User: The target is an SRPBCC domain-containing protein from Betaproteobacteria.

Target sequence: MHQRITLNVGYDQPQEAWDAVMAAYRAMPGWIESDDMPHWFGTESDERYVMASVEPSGIVLEGKMEAFEWEHWVADLCTRLSIVLGRPVGDAES

Starting nanobody, numbered sequentially along its chain: EVQLVESGGGLVQPGRSLTLSCAASGFISDSYVVGWYRQAPGKQRELVAAIYDRIIMYIDSVRGRFTISRDNAKNSIYLQMNSLRPEDTALYYCARSEDGSLYPSAFRYWGQGTQVTVSS

Predicted structure:
């Protein structure tokens, strides 16, 4: 099942914020170390994966995953990001 | 000193693809934000895509069509542009920021640009 959410972390963050985001990404379950954008559990050719990018309105998470697993994984990431950035992080709703 | 040289632009029909390259004469690493910007005639320069470490940014109008990549061994940055549209017509610039910011006012090093023209 295809999944997508945009989080309210805009592109205009300072370097230390992006370093903290990367640390949170690496701590999430399923992290895959690679040279490209962040991936968890698999890649685009797999039946289960998550990947992250950024757009002006925020961090974009997208992939293929069961809805219940997706919701819990995203909630965990939002909790970690809220802590490291010092403000509520969640669905940008735009 | 850092010099950035863009290449790969051209005139193409809508729906076609182009790959832009940016060769750097200085060191490129994960510690620098590098990006592609574009400027259409009479408009302000706008960010298209940027990369810092593994953080990759795209503007809404190019997401799913354009892909930025970095090859540190070759000191090069690439922009793969698929499904080109007339509104993608612009002078495309490669740029590097020293302070990790992704927005244009933070970029100090710019190339001269490579022209992309998409028309029927």
């Amino acid at each position: 099942m295809h999944q997508r959410i945009t989080l309210n972390v805009g592109y205009d963050q300072p370097q230390e914020a992006w370093d903290a985001v990367m640390a949170a990404y690496r701590a999430m379950p399923g992290w895959i170390e690679s040279d490209d954008m962040p991936h968890w559990f698999g890649t685009e050719s797999d039946e289960r994966y998550v990947m992250a990018s950024v757009e002006p309105s925020g961090i974009v998470l997208e992939g293929k995953m069961e809805a219940f697993e997706w919701e819990h994984w995203v909630a965990d990431l939002c909790t970690r990001l809220s802590i490291v950035l010092g403000r509520p992080v969640g669905d940008a709703e735009s | 000193e850092v010099q950035l040289v863009e290449s790969g632009g051209g005139l193409v029909q809508p729906g076609r693809s182009l790959t832009l390259s940016c060769a750097a004469s200085g060191f490129i690493s994960d510690s620098y934000v590098v990006g592609w910007y574009r400027q259409a005639p009479g408009k302000q320069r706008e960010l298209v895509a940027a990369i810092y470490d593994r953080i990759i940014m795209y503007i809404d109008s190019v997401r799913g069509r354009f892909t930025i990549s970095r090859d540190n061994a070759k000191n090069s940055i690439y922009l793969q542009m698929n499904s080109l549209r007339p509104e993608d017509t612009a002078l495309y610039y490669c740029a590097r920021s020293e302070d990790g910011s992704l927005y244009p006012s933070a970029f100090r090093y710019w190339g001269q640009g490579t022209q992309v023209t998409v028309s029927s």

All structures and outcomes here come from computation, not from experiment.

Consider I56V+M57L+S97A in the binder. Does it raise, lower, or preserve predicted binding?

Expert: It raises predicted binding greatly, and this variant becomes the reference. Binder V56 keeps the contact with target M37 and the backbone hydrogen bond to target V54, and adds target S53. Binder L57 stays against target V54 but trades target Y11 for E55. Position 97 has no steady contact before or after, although nearby binder G100 and S101 now reach target W18 and D12, respectively. No single replacement can take the credit.

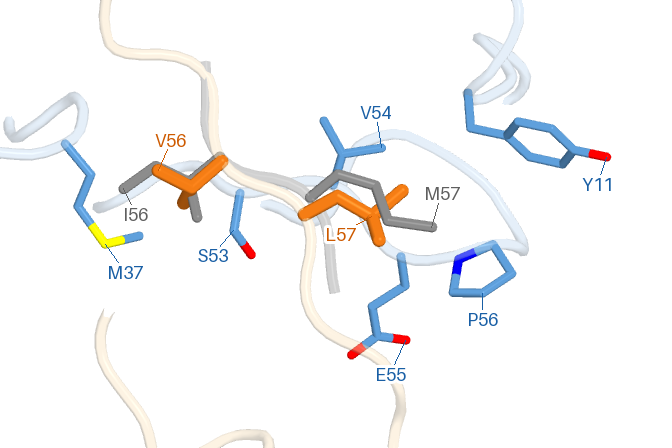
M57L and I56V near target Y11, M37, S53, V54 and E55, with old side chains gray, new ones orange and target residues blue. These views use one predicted model apiece and draw its polar contacts as dashes; the text goes by what most predictions agree on, which may be fewer bonds.

User: Does V33L+Y52S+I55M bring about stronger binding than the reference?

Expert: No, predicted binding weakens sharply, and the binder cannot be placed reliably. In the reference, binder Y52 lies against target Q15 and W18 and hydrogen-bonds to D19, binder I55 rests on target W18 and M22, and binder V33 grazes target Q15. Serine is probably too short to stand in for the tyrosine, though the other replacements may contribute.

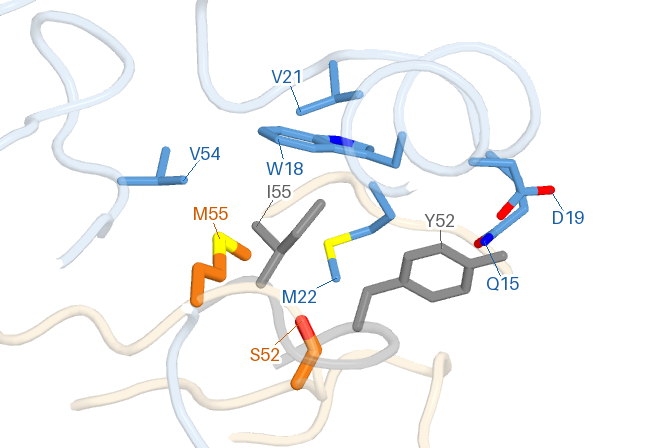
I55M and Y52S near target Q15, W18, D19 and M22.

User: Is Y52E+D53L predicted to strengthen or weaken binding?

Expert: To weaken it greatly, leaving no trustworthy pose. Glutamate would put a negative charge beside target D19, while leucine cannot keep the salt bridge from binder D53 to target R26. Either could explain the loss.

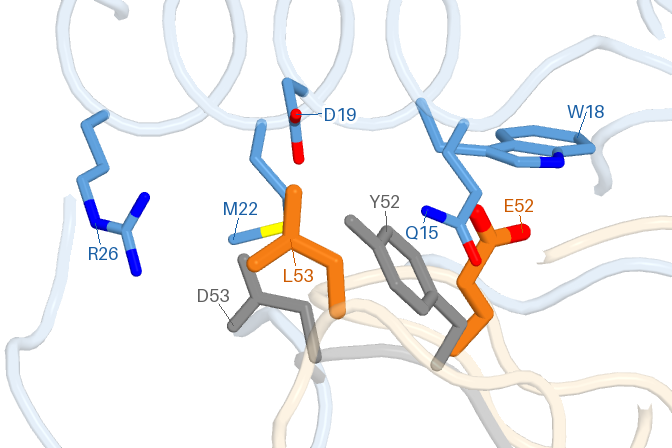
Y52E and D53L laid onto the reference pose, near target W18, D19 and R26.

User: Any binding penalty from R54Y+Y103M?

Expert: Yes, a large predicted penalty, with no dependable placement. Binder R54 lies along target M22, hydrogen-bonds to the backbone of target S34 and pairs with target E33. An uncharged ring plausibly suits that acidic loop poorly. The binder also gives up the Y103 ring that covers target Y11 and P56.

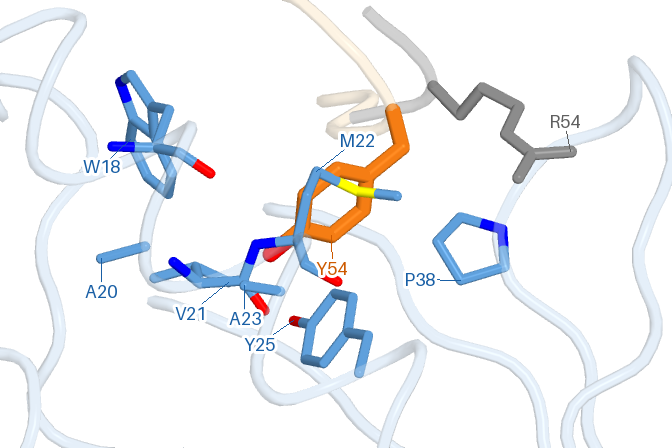
R54Y laid onto the reference pose, near target W18, M22, Y25 and P38.

User: Does R54Q+L57S leave binding intact?

Expert: No, it severely impairs predicted binding, and the pose is uncertain. Glutamine can form hydrogen bonds but lacks arginine's charge and reach. Small, polar serine probably cannot reproduce the packing of binder L57 against target V54 and E55.

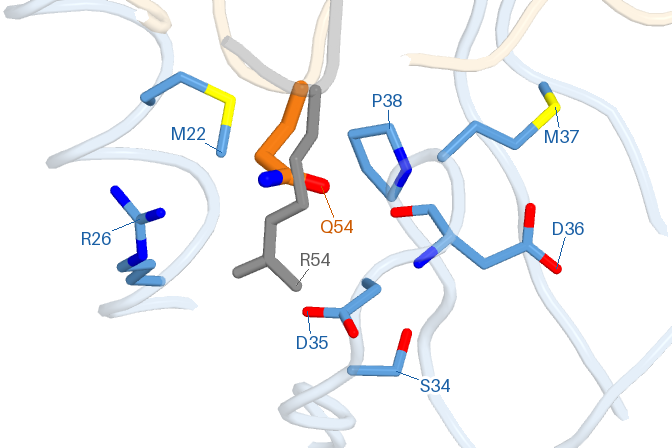
R54Q laid onto the reference pose, near target M22, S34 and D35.

User: Consider L57V+D99Y. Does it raise, lower, or preserve binding?

Expert: It lowers predicted binding greatly, and the binder sits differently. Binder position 57 leaves target V54 and E55 and only brushes I83. Where binder D99 grazes target Q15, Y99 hydrogen-bonds to target H72 and meets A75 and D76. These new contacts belong to another pose and apparently do not make up for the old one.

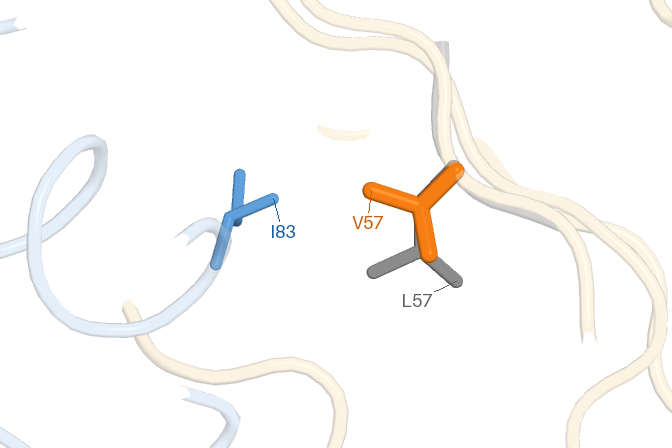
L57V near target I83, with the old binder laid onto the new pose.

User: Does R54K+V56T give stronger binding than the reference?

Expert: No, modelled binding is far weaker, and no reliable complex emerges. Lysine keeps the charge but lacks arginine's broad hydrogen-bonding tip. Threonine keeps valine's shape but brings a hydroxyl to its contact with target M37. Both look mild, and this step does not separate their effects.

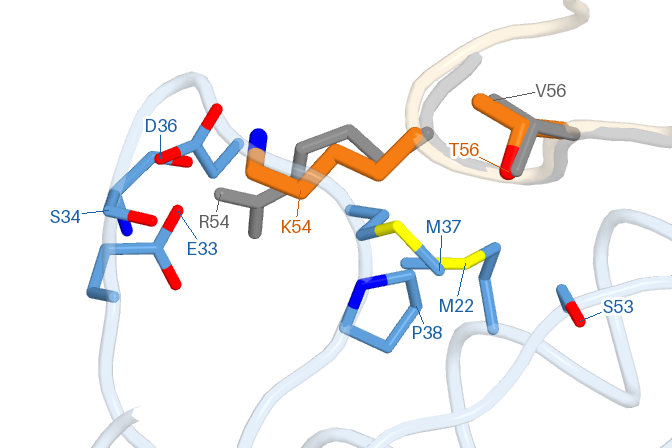
R54K and V56T near target M22, E33, S34, M37 and S53.

User: Is S31T+R54G predicted to strengthen or weaken binding?

Expert: To weaken it greatly, with no credible pose. Binder S31 only skims target Q15, so the likelier cause is glycine removing the whole side chain that spans target M22 and the loop around S34.

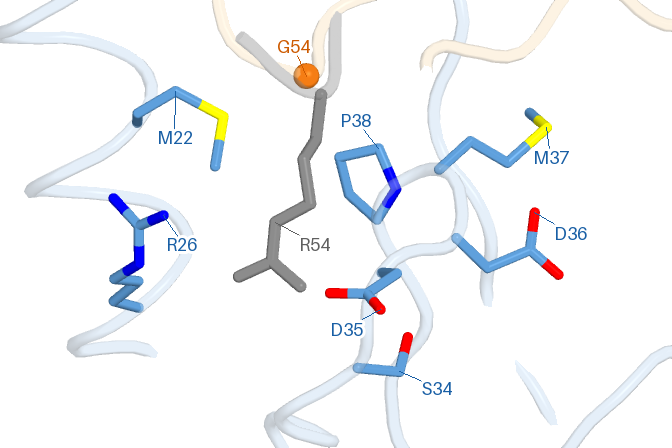
R54G laid onto the reference pose, near target M22, S34 and D35.

User: Any binding penalty from R54W+Y103M?

Expert: Yes, a heavy predicted one, and the placement is unresolved. Like tyrosine, tryptophan offers bulk but no charge for the target's acidic loop. Both aromatic variants also carry Y103M, however, so neither isolates binder position 54.

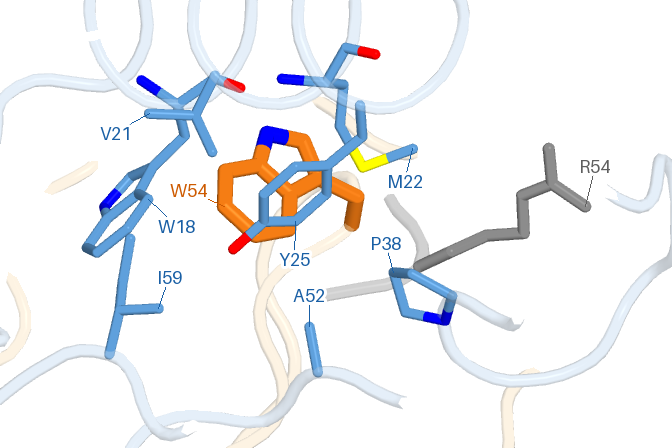
R54W laid onto the reference pose, near target W18, M22, Y25 and P38.

User: Does L57F+Y103K leave binding intact?

Expert: Yes, and predicted binding improves, making this the reference. Binder F57 holds target V54 and reaches Y11, an aromatic partner for its ring. Binder position 103 leaves target Y11 and P56 to form a salt bridge with target D12. Elsewhere, binder Y52 gains a hydrogen bond to target Q15, while binder R54 loses its pairing with target E33. Either replacement could be responsible for the gain.

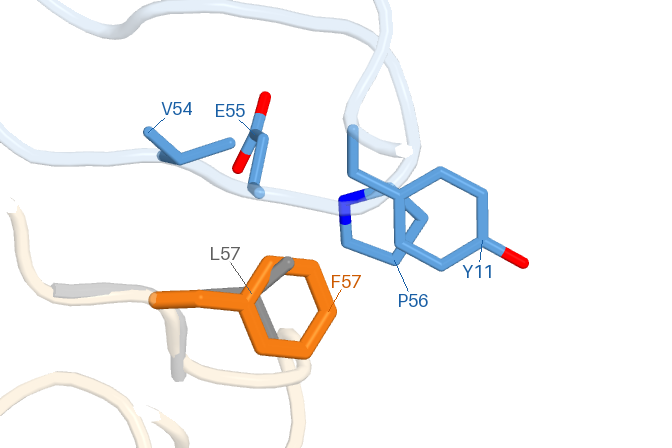
L57F near target Y11, V54, E55 and P56.

User: Consider R54K+I55V. Does it raise, lower, or preserve binding?

Expert: It lowers predicted binding. Binder K54 still meets target M22, P38 and the S34 backbone, but sits near the like charge of target R26. Binder V55 retains target W18 and M22 with a smaller side chain, and binder Y52 loses its hydrogen bond to target Q15. Repulsion and thinner packing may both matter. Since lysine holds a pose here, V56T may have contributed to the earlier, larger loss, although the reference differs.

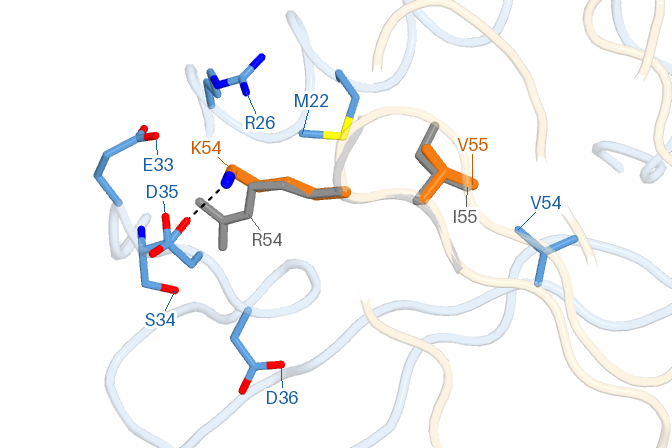
R54K and I55V near target M22, R26 and S34.

User: Does R54E+I55P bring about stronger binding than the reference?

Expert: No, computed binding drops steeply, without a convincing pose. Glutamate would face a target loop that is already acidic. Proline removes the isoleucine resting on target W18 and M22, and may distort the binder backbone just where it pairs with target V54.

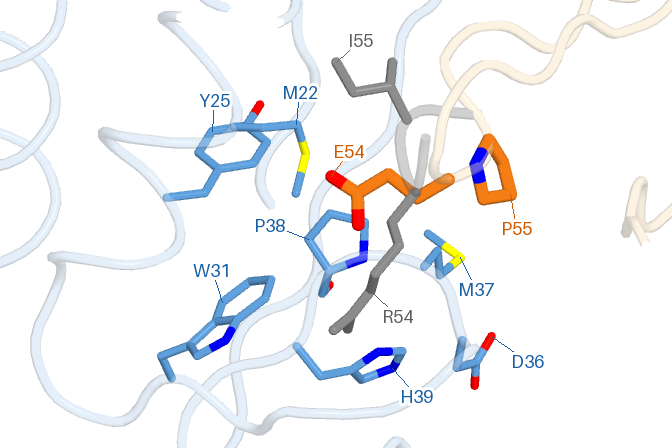
R54E and I55P laid onto the reference pose, near target M22, D36, M37 and P38.

User: Is R54N+F57K predicted to strengthen or weaken binding?

Expert: To weaken it greatly, with no firm placement. Asparagine is probably too short to follow arginine's path to target S34. Lysine puts a charge where the phenyl ring covers the largely nonpolar surface of target Y11 and V54.

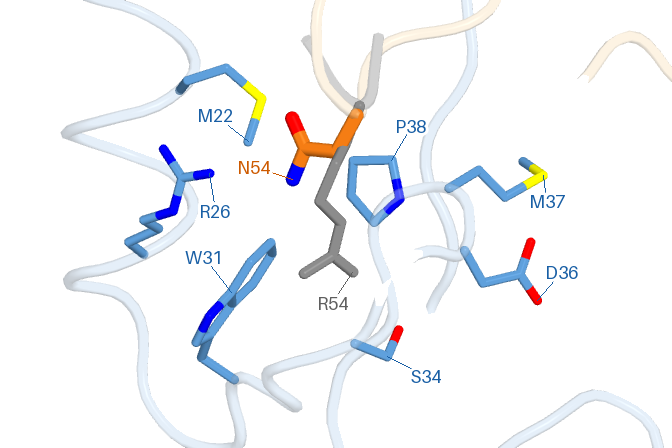
R54N laid onto the reference pose, near target M22, S34 and P38.

User: Any binding penalty from V33A+K103G?

Expert: None; it is a predicted bonus, and this variant becomes the reference. Binder position 33 has no steady contact either way, and G103 gives up the salt bridge, merely grazing target Y11 and D12. Those contacts do not explain the gain. However, binder D99 and G100 now engage target Q15, and binder L102 meets target W18, so the smaller residues may let the CDR3 loop settle closer.

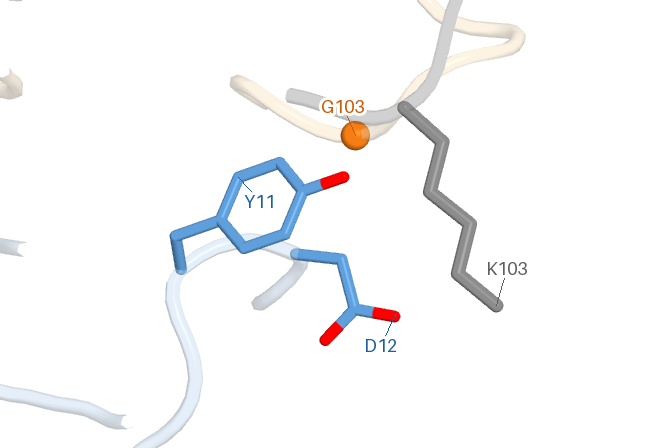
K103G near target Y11 and D12.

User: Does F57Y+I59T+G100R leave binding intact?

Expert: No, it badly impairs predicted binding. Binder Y57 keeps the ring's contacts with target Y11, V54, E55 and P56, and position 59 still brushes target P56. Binder R100 swaps a backbone hydrogen bond to target Q15 for packing there and a salt bridge with target D19. Meanwhile, binder Y52 loses its packing against target D19, and binder D99 against target Q15. Arginine may crowd its neighbours, or the added hydroxyl at 57 may be costly to bury, but the contacts do not clearly explain so large a drop.

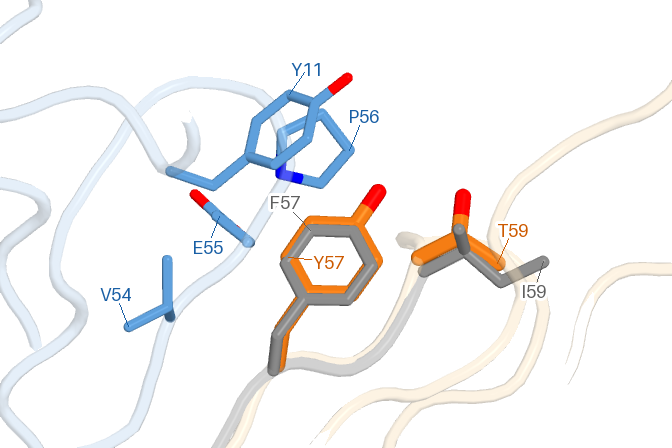
F57Y and I59T near target Y11, V54, E55 and P56.

User: Consider Y52Q+D53Q. Does it raise, lower, or preserve binding?

Expert: It lowers predicted binding greatly. Binder Q52 only skims target Q15 and W18, without tyrosine's hydrogen bond to target D19. Binder Q53 loses the salt bridge to target R26, and binder V56 slips off target M37. Polarity alone seems unable to substitute for the ring and the charge together.

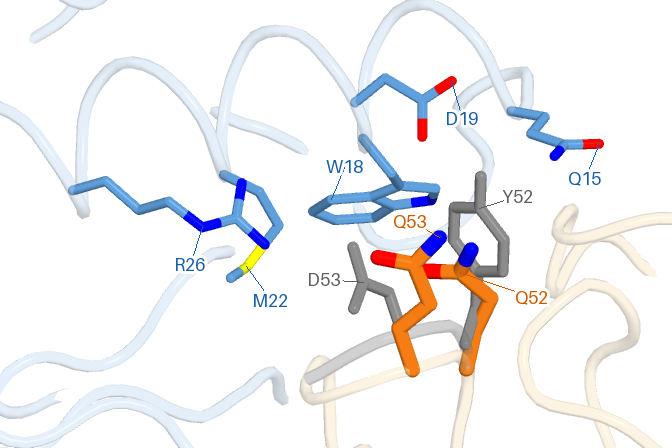
Y52Q and D53Q near target Q15, W18, D19 and R26.

User: Which design ranks best overall?

Expert: The one carrying V33A+I56V+M57F+S97A+Y103G relative to the start. Its predicted binding is far better than the starting nanobody's, and its interface is modelled with confidence.

Its sequence: EVQLVESGGGLVQPGRSLTLSCAASGFISDSYAVGWYRQAPGKQRELVAAIYDRIVFYIDSVRGRFTISRDNAKNSIYLQMNSLRPEDTALYYCARAEDGSLGPSAFRYWGQGTQVTVSS

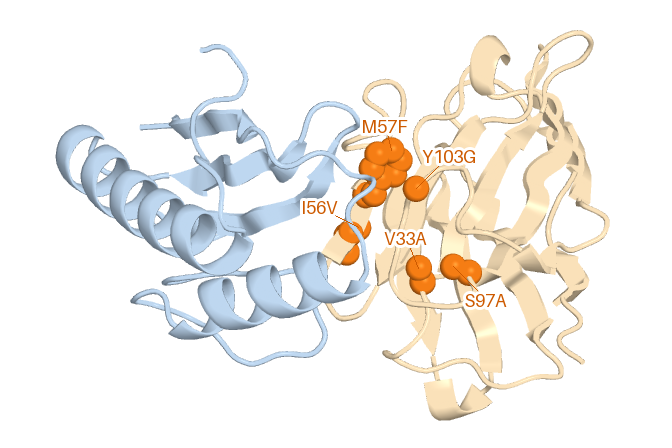
The whole final complex, with the target pale blue, the binder pale orange and side chains that differ from the start as orange spheres.

User: What does this target want from a binder?

Expert: The predictions favor an interface built on CDR2, with the backbones of binder V56 and Y58 hydrogen-bonded to target V54. Every step combines replacements, so the preference at each position is an inference.

On the target's helix, they favor binder Y52 against target Q15, W18 and D19, acidic binder D53 opposite target R26, and hydrophobic binder I55 on target W18 and M22. Binder R54 has the length and charge to reach the target's S34 backbone and D35, and every variant replacing it fares worse. Compact, nonpolar binder V56 suits target M37, and binder F57 covers target Y11 and V54 through P56. In CDR3, they favor glycine at 100 and, alongside binder A33, at 103, with the loop lying against target Y11, Q15 and W18.

They argue against losing the ring at binder 52, replacing arginine at 54, and putting polar or charged groups at 56 or 57. An extra salt bridge is no guarantee of better predicted binding when the surrounding packing is lost.